Client: The binder covers a patch of helices, strands and loops on an ArnR1-like winged helix-turn-helix domain-containing protein from unclassified Candidatus Bathyarchaeota.

The target sequence, possibly a single domain, is MERRTRYDIYADILEVIMKRGVMGVTRISYGANLPVDRAKEALEFLSERGMVKEADYGGNRGYVITAKGGEYVTAHRTVKRFIDE

The starting antibody Fv, numbered sequentially along each chain, is VH: EVQLQESGPSLVKPSQTLSLTCSVTGDSITEDLWSWIRKFPGNKLEYMGYISPNGNSGYHPSLKSRISITRDTSKNQHYLQLSSVTTEDTATYYCANGALFYWGEGTLVTVSA VL: DIVLTQSPATLSVTPGDSVSLSCRASQSVGGELHWYQQKSHESPRLLIKYARFRESGIPSRFSGSGSGTDFTLSINSVETEDFGMYFCQQSYSKPYTFGGGTKLEIK

Here is the predicted structure of the unmutated complex.
């Protein structure tokens, strides 16, 4: 079974969030096939880089994608097309 | 696949309370925010409010005194109540997820004597 | 509230024409602007999210651009099924608001 790179994991997280618009970490962990602790680490990185932002999720931390996060998804898809050819 | 369906009466008399149900399938209502939107005659859309995963609600300021959004997690349903309606509340009412990416089919509610 | 102003109010075109629909925000919404199509007797259909991301299943003739206050939905080579209403919507701040719509109609 192939392992994802860190950059693939970031793209997977961003795509999962983008599909629903806002998500809590548990849904993100499930949707991106990551342990919750690893999802939290990735989300912290993505937030620090301005690719997601925190949103109210009923008293819990939720995440929404930003325009910069969308740009990352587009760039990642472009690179994968060249590599997966 | 998330699917949403509005239900409730299509005719309401002035001064009464408009009550609608949104039934959600393909997802648990505790895992997203859920919103109500209405479309007036003349194609004007208005965001009405939402309910969050923990059951807290937020409302458009112009509706705040008349609106209530609640839920029943055991039925996987959320509800809109709009009190003291007038003919100006005649609209097609939609439920949607919090981001407005998944919409119900909508239900026309007419307020008339 | 953030006001979204759509122009023109009506576009009359022949199938095969290419068109651009404008949405202007009263203050910056960053990239948090979304486009919907609504045909008679249907619910709104999401076309473009976050200014430029086409929703799954939306034909490639639809594209979005812009950021901040000025946004454009482009339809390259309009098809007969494209006629109807088009709305923009911002999710930058609550309450979320919609534009007044552009009606795309056959000439």
């Amino acid at each position: 079974m192939e392992r994802r790179t860190r950059y693939d994991i970031y793209a997977d997280i961003l795509e999962v969030i983008m599909k629903r618009g806002v998500m809590g970490v548990t849904r993100i962990s499930y949707g991106a096939n990551l342990p919750v602790d690893r999802a939290k680490e990735a989300l912290e990185f993505l937030s620090e880089r301005g690719m997601v932002k925190e949103a109210d999720y009923g008293g819990n931390r939720g995440y929404v994608i930003t325009a910069k996060g969308g740009e990352y998804v587009t760039a990642h898809r472009t690179v994968k097309r060249f590599i997966d050819e | 696949e998330v699917q949403l369906q509005e239900s409730g009466p299509s005719l309401v008399k002035p001064s009464q309370t408009l009550s609608l149900t949104c039934s959600v399938t393909g997802d648990s209502i505790t895992e997203d925010l859920w919103s109500w939107i209405r479309k007036f005659p003349g194609n004007k859309l208005e965001y009405m409010g939402y309910i969050s995963p923990n059951g807290n609600s937020g409302y458009h300021p112009s509706l705040k005194s008349r609106i209530s959004i609640t839920r029943d997690t055991s039925k996987n349903q959320h509800y809109l109540q709009l009190s003291s309606v007038t003919t100006e509340d005649t609209a097609t009412y939609y439920c949607a997820n919090g981001a407005l990416f998944y919409w119900g089919e909508g239900t026309l509610v007419t307020v008339s004597a | 509230d953030i006001v979204l102003t759509q122009s023109p109010a009506t576009l009359s075109v022949t199938p095969g024409d290419s068109v651009s629909l404008s949405c202007r925000a009263s203050q910056s919404v960053g990239g948090e602007l979304h486009w919907y199509q609504q045909k008679s007797h249907e619910s709104p259909r999401l076309l473009i999210k976050y200014a430029r991301f086409r929703e799954s299943g939306i034909p490639s003739r639809f594209s979005g651009s812009g950021s901040g206050t000025d946004f454009t939905l482009s339809i390259n080579s309009v098809e007969t099924e494209d006629f109807g209403m088009y709305f923009c919507q911002q999710s930058y701040s609550k309450p979320y608001t919609f534009g007044g719509g552009t009606k795309l109609e056959i000439k």

Consultant: The structures are modeled, so every effect on binding is a prediction rather than a measurement.

Client: What about heavy-chain D32V/light-chain Y50F? The CDR-H1 aspartate forms a salt bridge with target R20; the CDR-L2 tyrosine rests against target M18 and I65.

Consultant: It underperforms badly in silico, with no reliable pose. Losing the charge, the hydroxyl or both may be responsible.

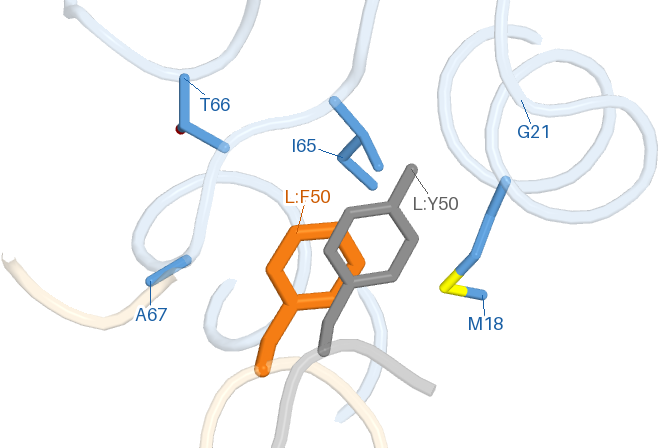
Light-chain Y50F near target M18, G21 and I65, with the old side chain gray, the new orange and target residues blue. Dashes in these pictures mark polar contacts in a single prediction; only those that persist from model to model count as bonds in the text.

Client: And heavy-chain D27K/light-chain Y50V? That CDR-H1 aspartate pairs with target R20 and R27.

Consultant: This is expected to hurt severely, and no convincing complex emerges. Lysine plausibly repels the arginines, while valine offers less surface than tyrosine.

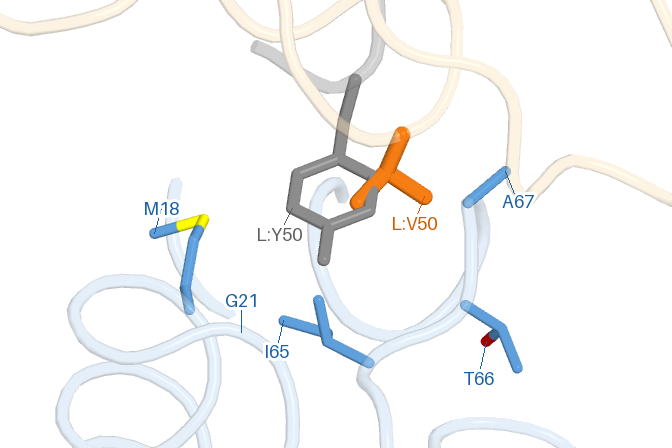
Light-chain Y50V near target M18, G21 and I65.

Client: Heavy-chain S52G/N97Q? The CDR-H2 serine grazes target G58; the CDR-H3 asparagine hydrogen-bonds to target R20's backbone.

Consultant: This candidate outperforms in silico and becomes the parent, the design that later mutations build on. Glutamine leans on target R20. Heavy-chain D32 gains a hydrogen bond to target Y57, and heavy-chain N54 switches from target G58 to N60. Glycine may let the loop resettle, though neither mutation is isolated.

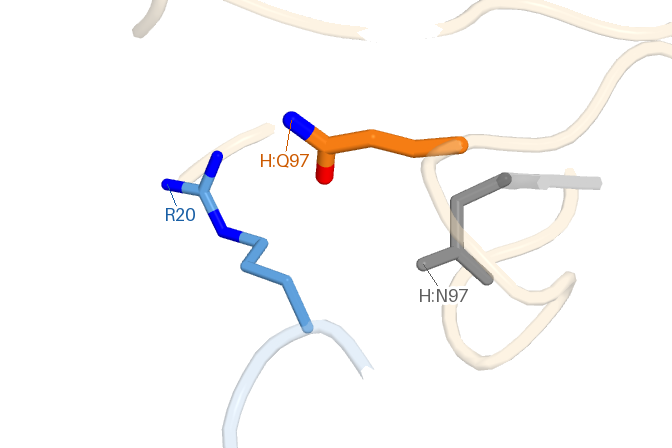
Heavy-chain N97Q beside target R20.

Client: Light-chain K49Y/Y92W? The framework lysine touches target M18, the CDR-L3 tyrosine target K53.

Consultant: They are expected to hurt greatly, leaving the pose uncertain. Either larger side chain might crowd the interface.

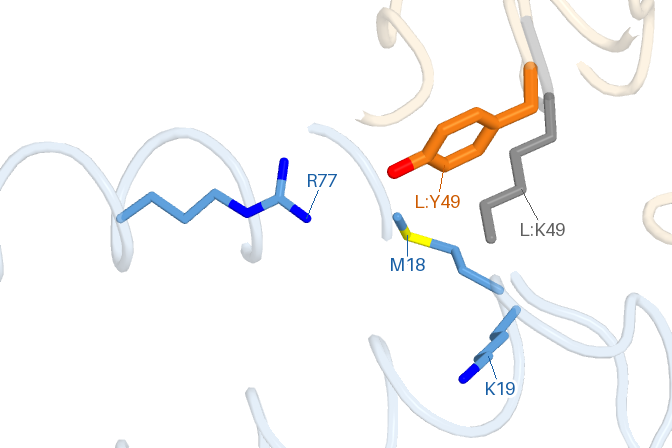
Light-chain K49Y near target M18, K19 and R77.

Client: Heavy-chain D32N/F101Y? The aspartate engages target R20 and Y57; the CDR-H3 phenylalanine lies along target K19, R20 and G21.

Consultant: Despite similar shapes, it underperforms sharply in silico, without a dependable pose. Asparagine cannot form the salt bridge, and the added hydroxyl may fit poorly.

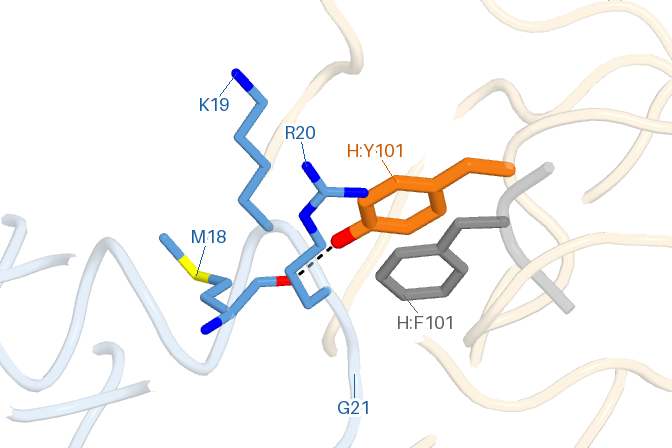
Heavy-chain F101Y near target K19, R20 and G21.

Client: Heavy-chain D32Q/light-chain R52L? The CDR-L2 arginine contacts target E71 and hydrogen-bonds to target G70's backbone.

Consultant: These are expected to hurt. Glutamine bonds to target Y57 and the V22 backbone but loses the R20 salt bridge; leucine makes no lasting contact. Every replacement for heavy-chain D32 so far removes its charge, a plausible common cause.

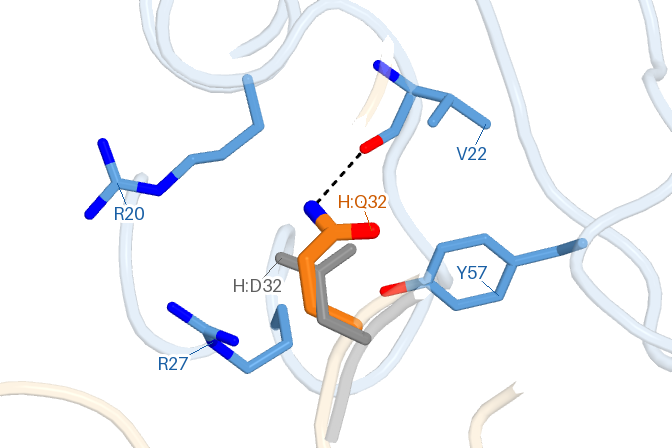
Heavy-chain D32Q among target R20, V22, R27 and Y57.

Client: Heavy-chain D27L/light-chain F53L? Besides the aspartate between the arginines, that changes a CDR-L2 ring covering target M18, G70, V73 and R77.

Consultant: It underperforms heavily in silico and finds no trustworthy pose. Leucine supplies neither a negative charge nor a broad, flat face, and either loss could matter.

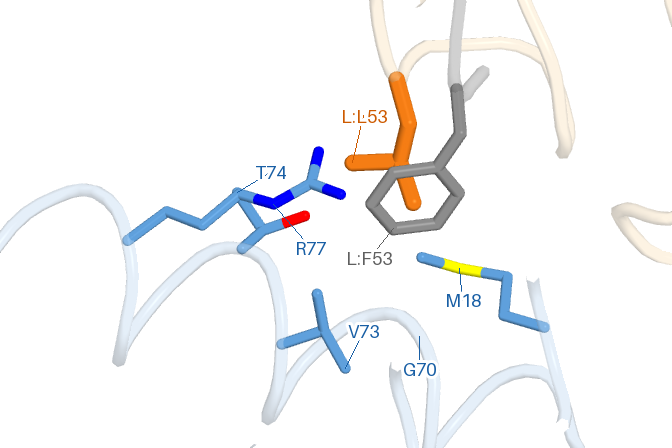
Light-chain F53L near target M18, G70, V73 and R77.

Client: Heavy-chain N54S/light-chain R52H? The CDR-H2 asparagine hydrogen-bonds to target N60, and the arginine still meets target G70 and E71.

Consultant: The pair is expected to help and is carried forward. Serine keeps the bond, histidine has no persistent contact, and light-chain K94 gains a salt bridge with target D56. That may contribute, and the arginine's contacts appear dispensable.

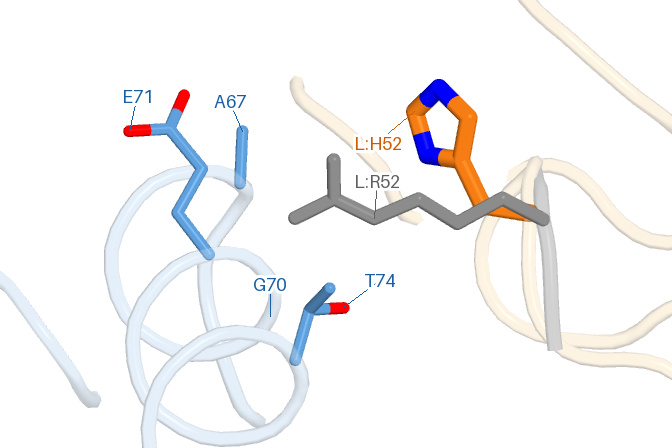
Light-chain R52H near target G70 and E71.

Client: Heavy-chain N56Q/Q97G? The CDR-H2 asparagine skims target G58 and G59; the glutamine lies against target R20.

Consultant: This outperforms in silico, giving a new parent. The new glutamine also just skims the target, and glycine stays clear. Heavy-chain Y102 now meets target R20, perhaps using the vacated room, although heavy-chain F101 loses target K19. The contacts explain the gain only loosely.

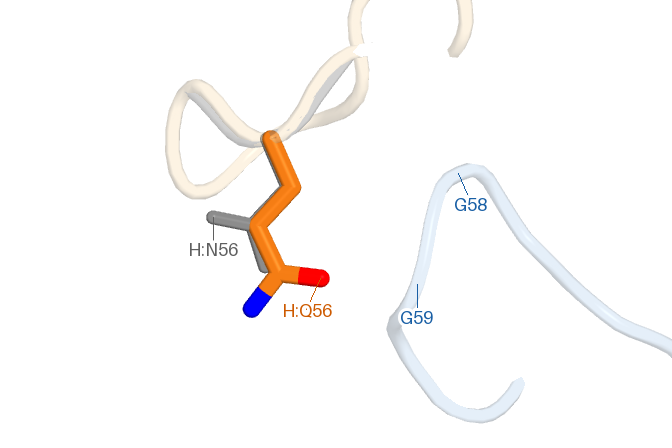
Heavy-chain N56Q beside target G58 and G59.

Client: Heavy-chain Y102W/light-chain Y50H? The first tyrosine, in CDR-H3, touches target R20. The second contacts target M18, G21 and I65, hydrogen-bonding to the latter two's backbones.

Consultant: Expect this to hurt substantially. Tryptophan reaches target K19 and R20, but histidine trades those hydrogen bonds for one to target M18's backbone, and light-chain E32 loses its salt bridge with target K53. Tyrosine's long reach to its hydroxyl may matter, consistent with the phenylalanine and valine candidates.

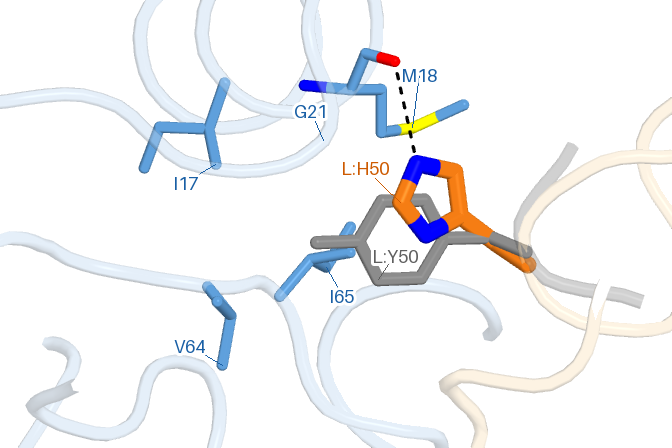
Light-chain Y50H near target M18, G21 and I65.

Client: Heavy-chain A99V/light-chain F53G? The CDR-H3 alanine sits against target G21 and bonds backbone to backbone with target R20; the phenylalanine covers its helical patch.

Consultant: In silico, it underperforms by a wide margin. Valine keeps alanine's contacts and adds target V22, whereas glycine leaves the patch bare. The missing ring is the likelier cause.

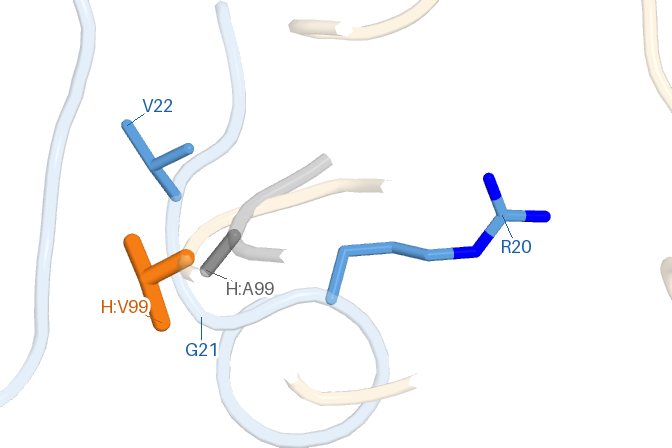
Heavy-chain A99V beside target R20, G21 and V22.

Client: Heavy-chain Y50F/light-chain E32Q? This CDR-H2 tyrosine touches target G58; the CDR-L1 glutamate pairs with target K53 and touches V64.

Consultant: It roughly ties in silico, so the parent stays. Both keep their packing, but the salt bridge disappears. It may be optional, or offset by new heavy-chain hydrogen bonds to the backbones of target G58 and G59.

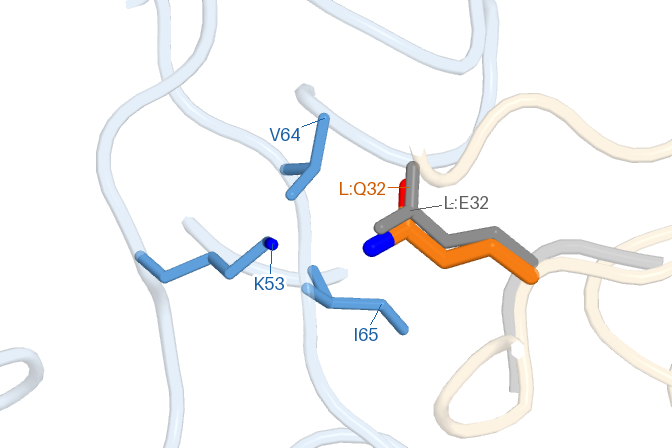
Light-chain E32Q near target K53 and V64.

Client: Heavy-chain D27E/L33A? The aspartate bridges target R20 and R27; the CDR-H1 leucine presses against target Y57.

Consultant: A large drop: it underperforms in silico although glutamate keeps the salt bridges and alanine still touches target Y57. Heavy-chain E31 loses its backbone bond to that tyrosine. Extra length or thinner packing may shift the loop, so charge alone seems insufficient.

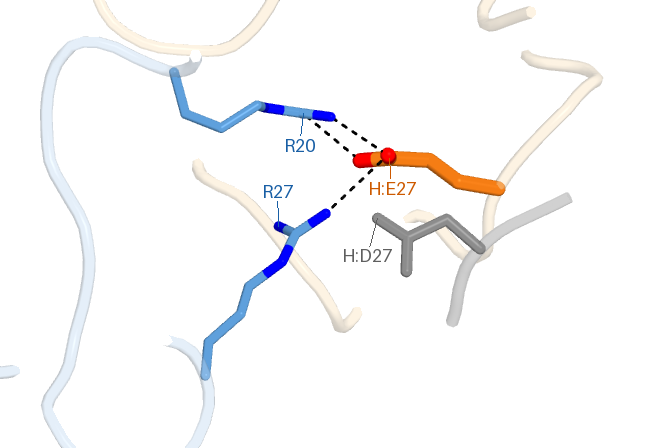
Heavy-chain D27E beside target R20 and R27.

Client: Heavy-chain Q56M/light-chain K49L? The glutamine brushes target G58 and G59, and the lysine touches target M18.

Consultant: They are expected to hurt markedly, with no credible pose. Both candidates replacing light-chain K49 fare poorly, hinting that it matters, though the contacts don't show why.

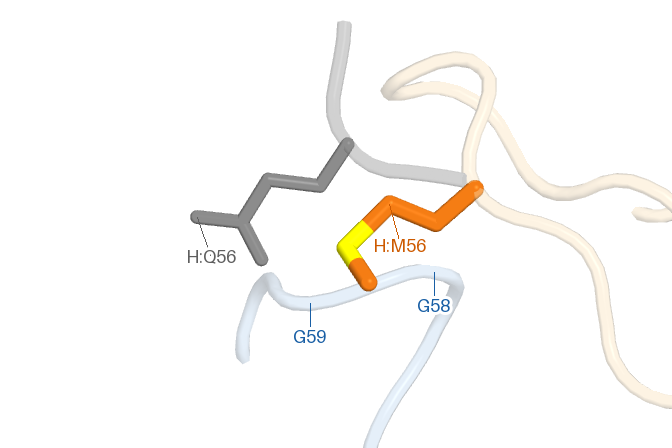
Heavy-chain Q56M beside target G58 and G59.

Client: Heavy-chain G52Q/G98D? The first glycine grazes target Y57 and G58; the second, in CDR-H3, grazes target R20 and V22.

Consultant: It underperforms drastically in silico, and its placement is unresolved. Side chains here may clash or strain the loops.

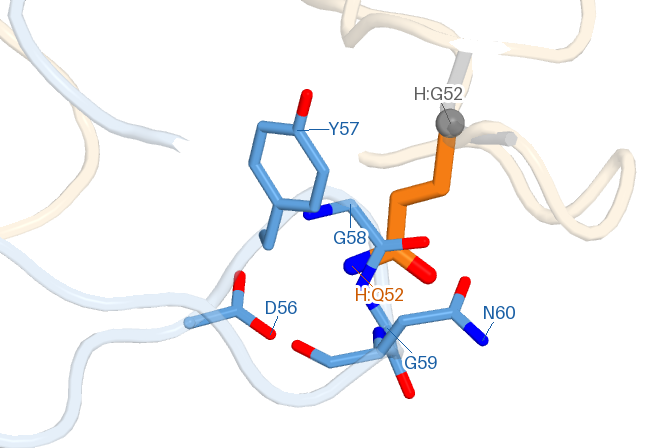
Heavy-chain G52Q overlaid on the parent's pose, near target Y57, G58 and G59.

Client: Which design comes out best?

Consultant: The one with heavy-chain S52G/N54S/N56Q/N97G and light-chain R52H. It far outperforms the start in silico, with a confidently modeled interface.

Its sequence is VH: EVQLQESGPSLVKPSQTLSLTCSVTGDSITEDLWSWIRKFPGNKLEYMGYIGPSGQSGYHPSLKSRISITRDTSKNQHYLQLSSVTTEDTATYYCAGGALFYWGEGTLVTVSA VL: DIVLTQSPATLSVTPGDSVSLSCRASQSVGGELHWYQQKSHESPRLLIKYAHFRESGIPSRFSGSGSGTDFTLSINSVETEDFGMYFCQQSYSKPYTFGGGTKLEIK

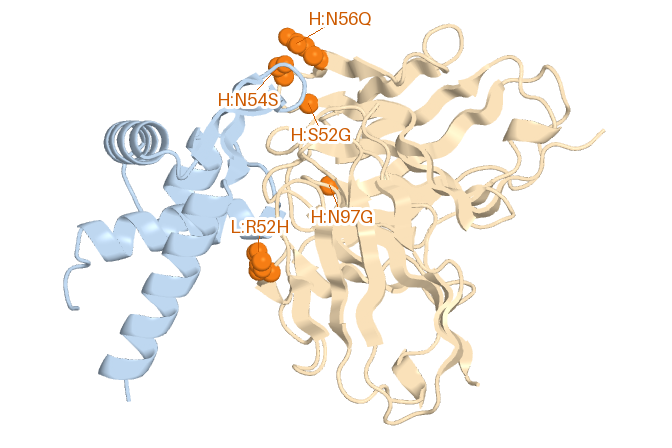
The whole final complex, with the target pale blue, the binder pale orange and side chains differing from the start as orange spheres.

Client: What does this target want from a binder?

Consultant: Mutations come in pairs, so individual roles are inferred. The predictions favor aspartates at heavy-chain 27 and 32 facing target R20 and R27, with heavy-chain L33 against target Y57 and heavy-chain F101 and Y102 against target R20. Around target M18, they favor light-chain K49, Y50 with its backbone-bonding hydroxyl, and the broad ring of F53. Heavy-chain 52, 97 and 98 suit glycine, and 54 a small polar residue. Light-chain R52 and the charge on light-chain E32 look negotiable. Avoid neutralizing or reversing the aspartates, shrinking the CDR-L2 rings, or adding bulk where glycines approach the target.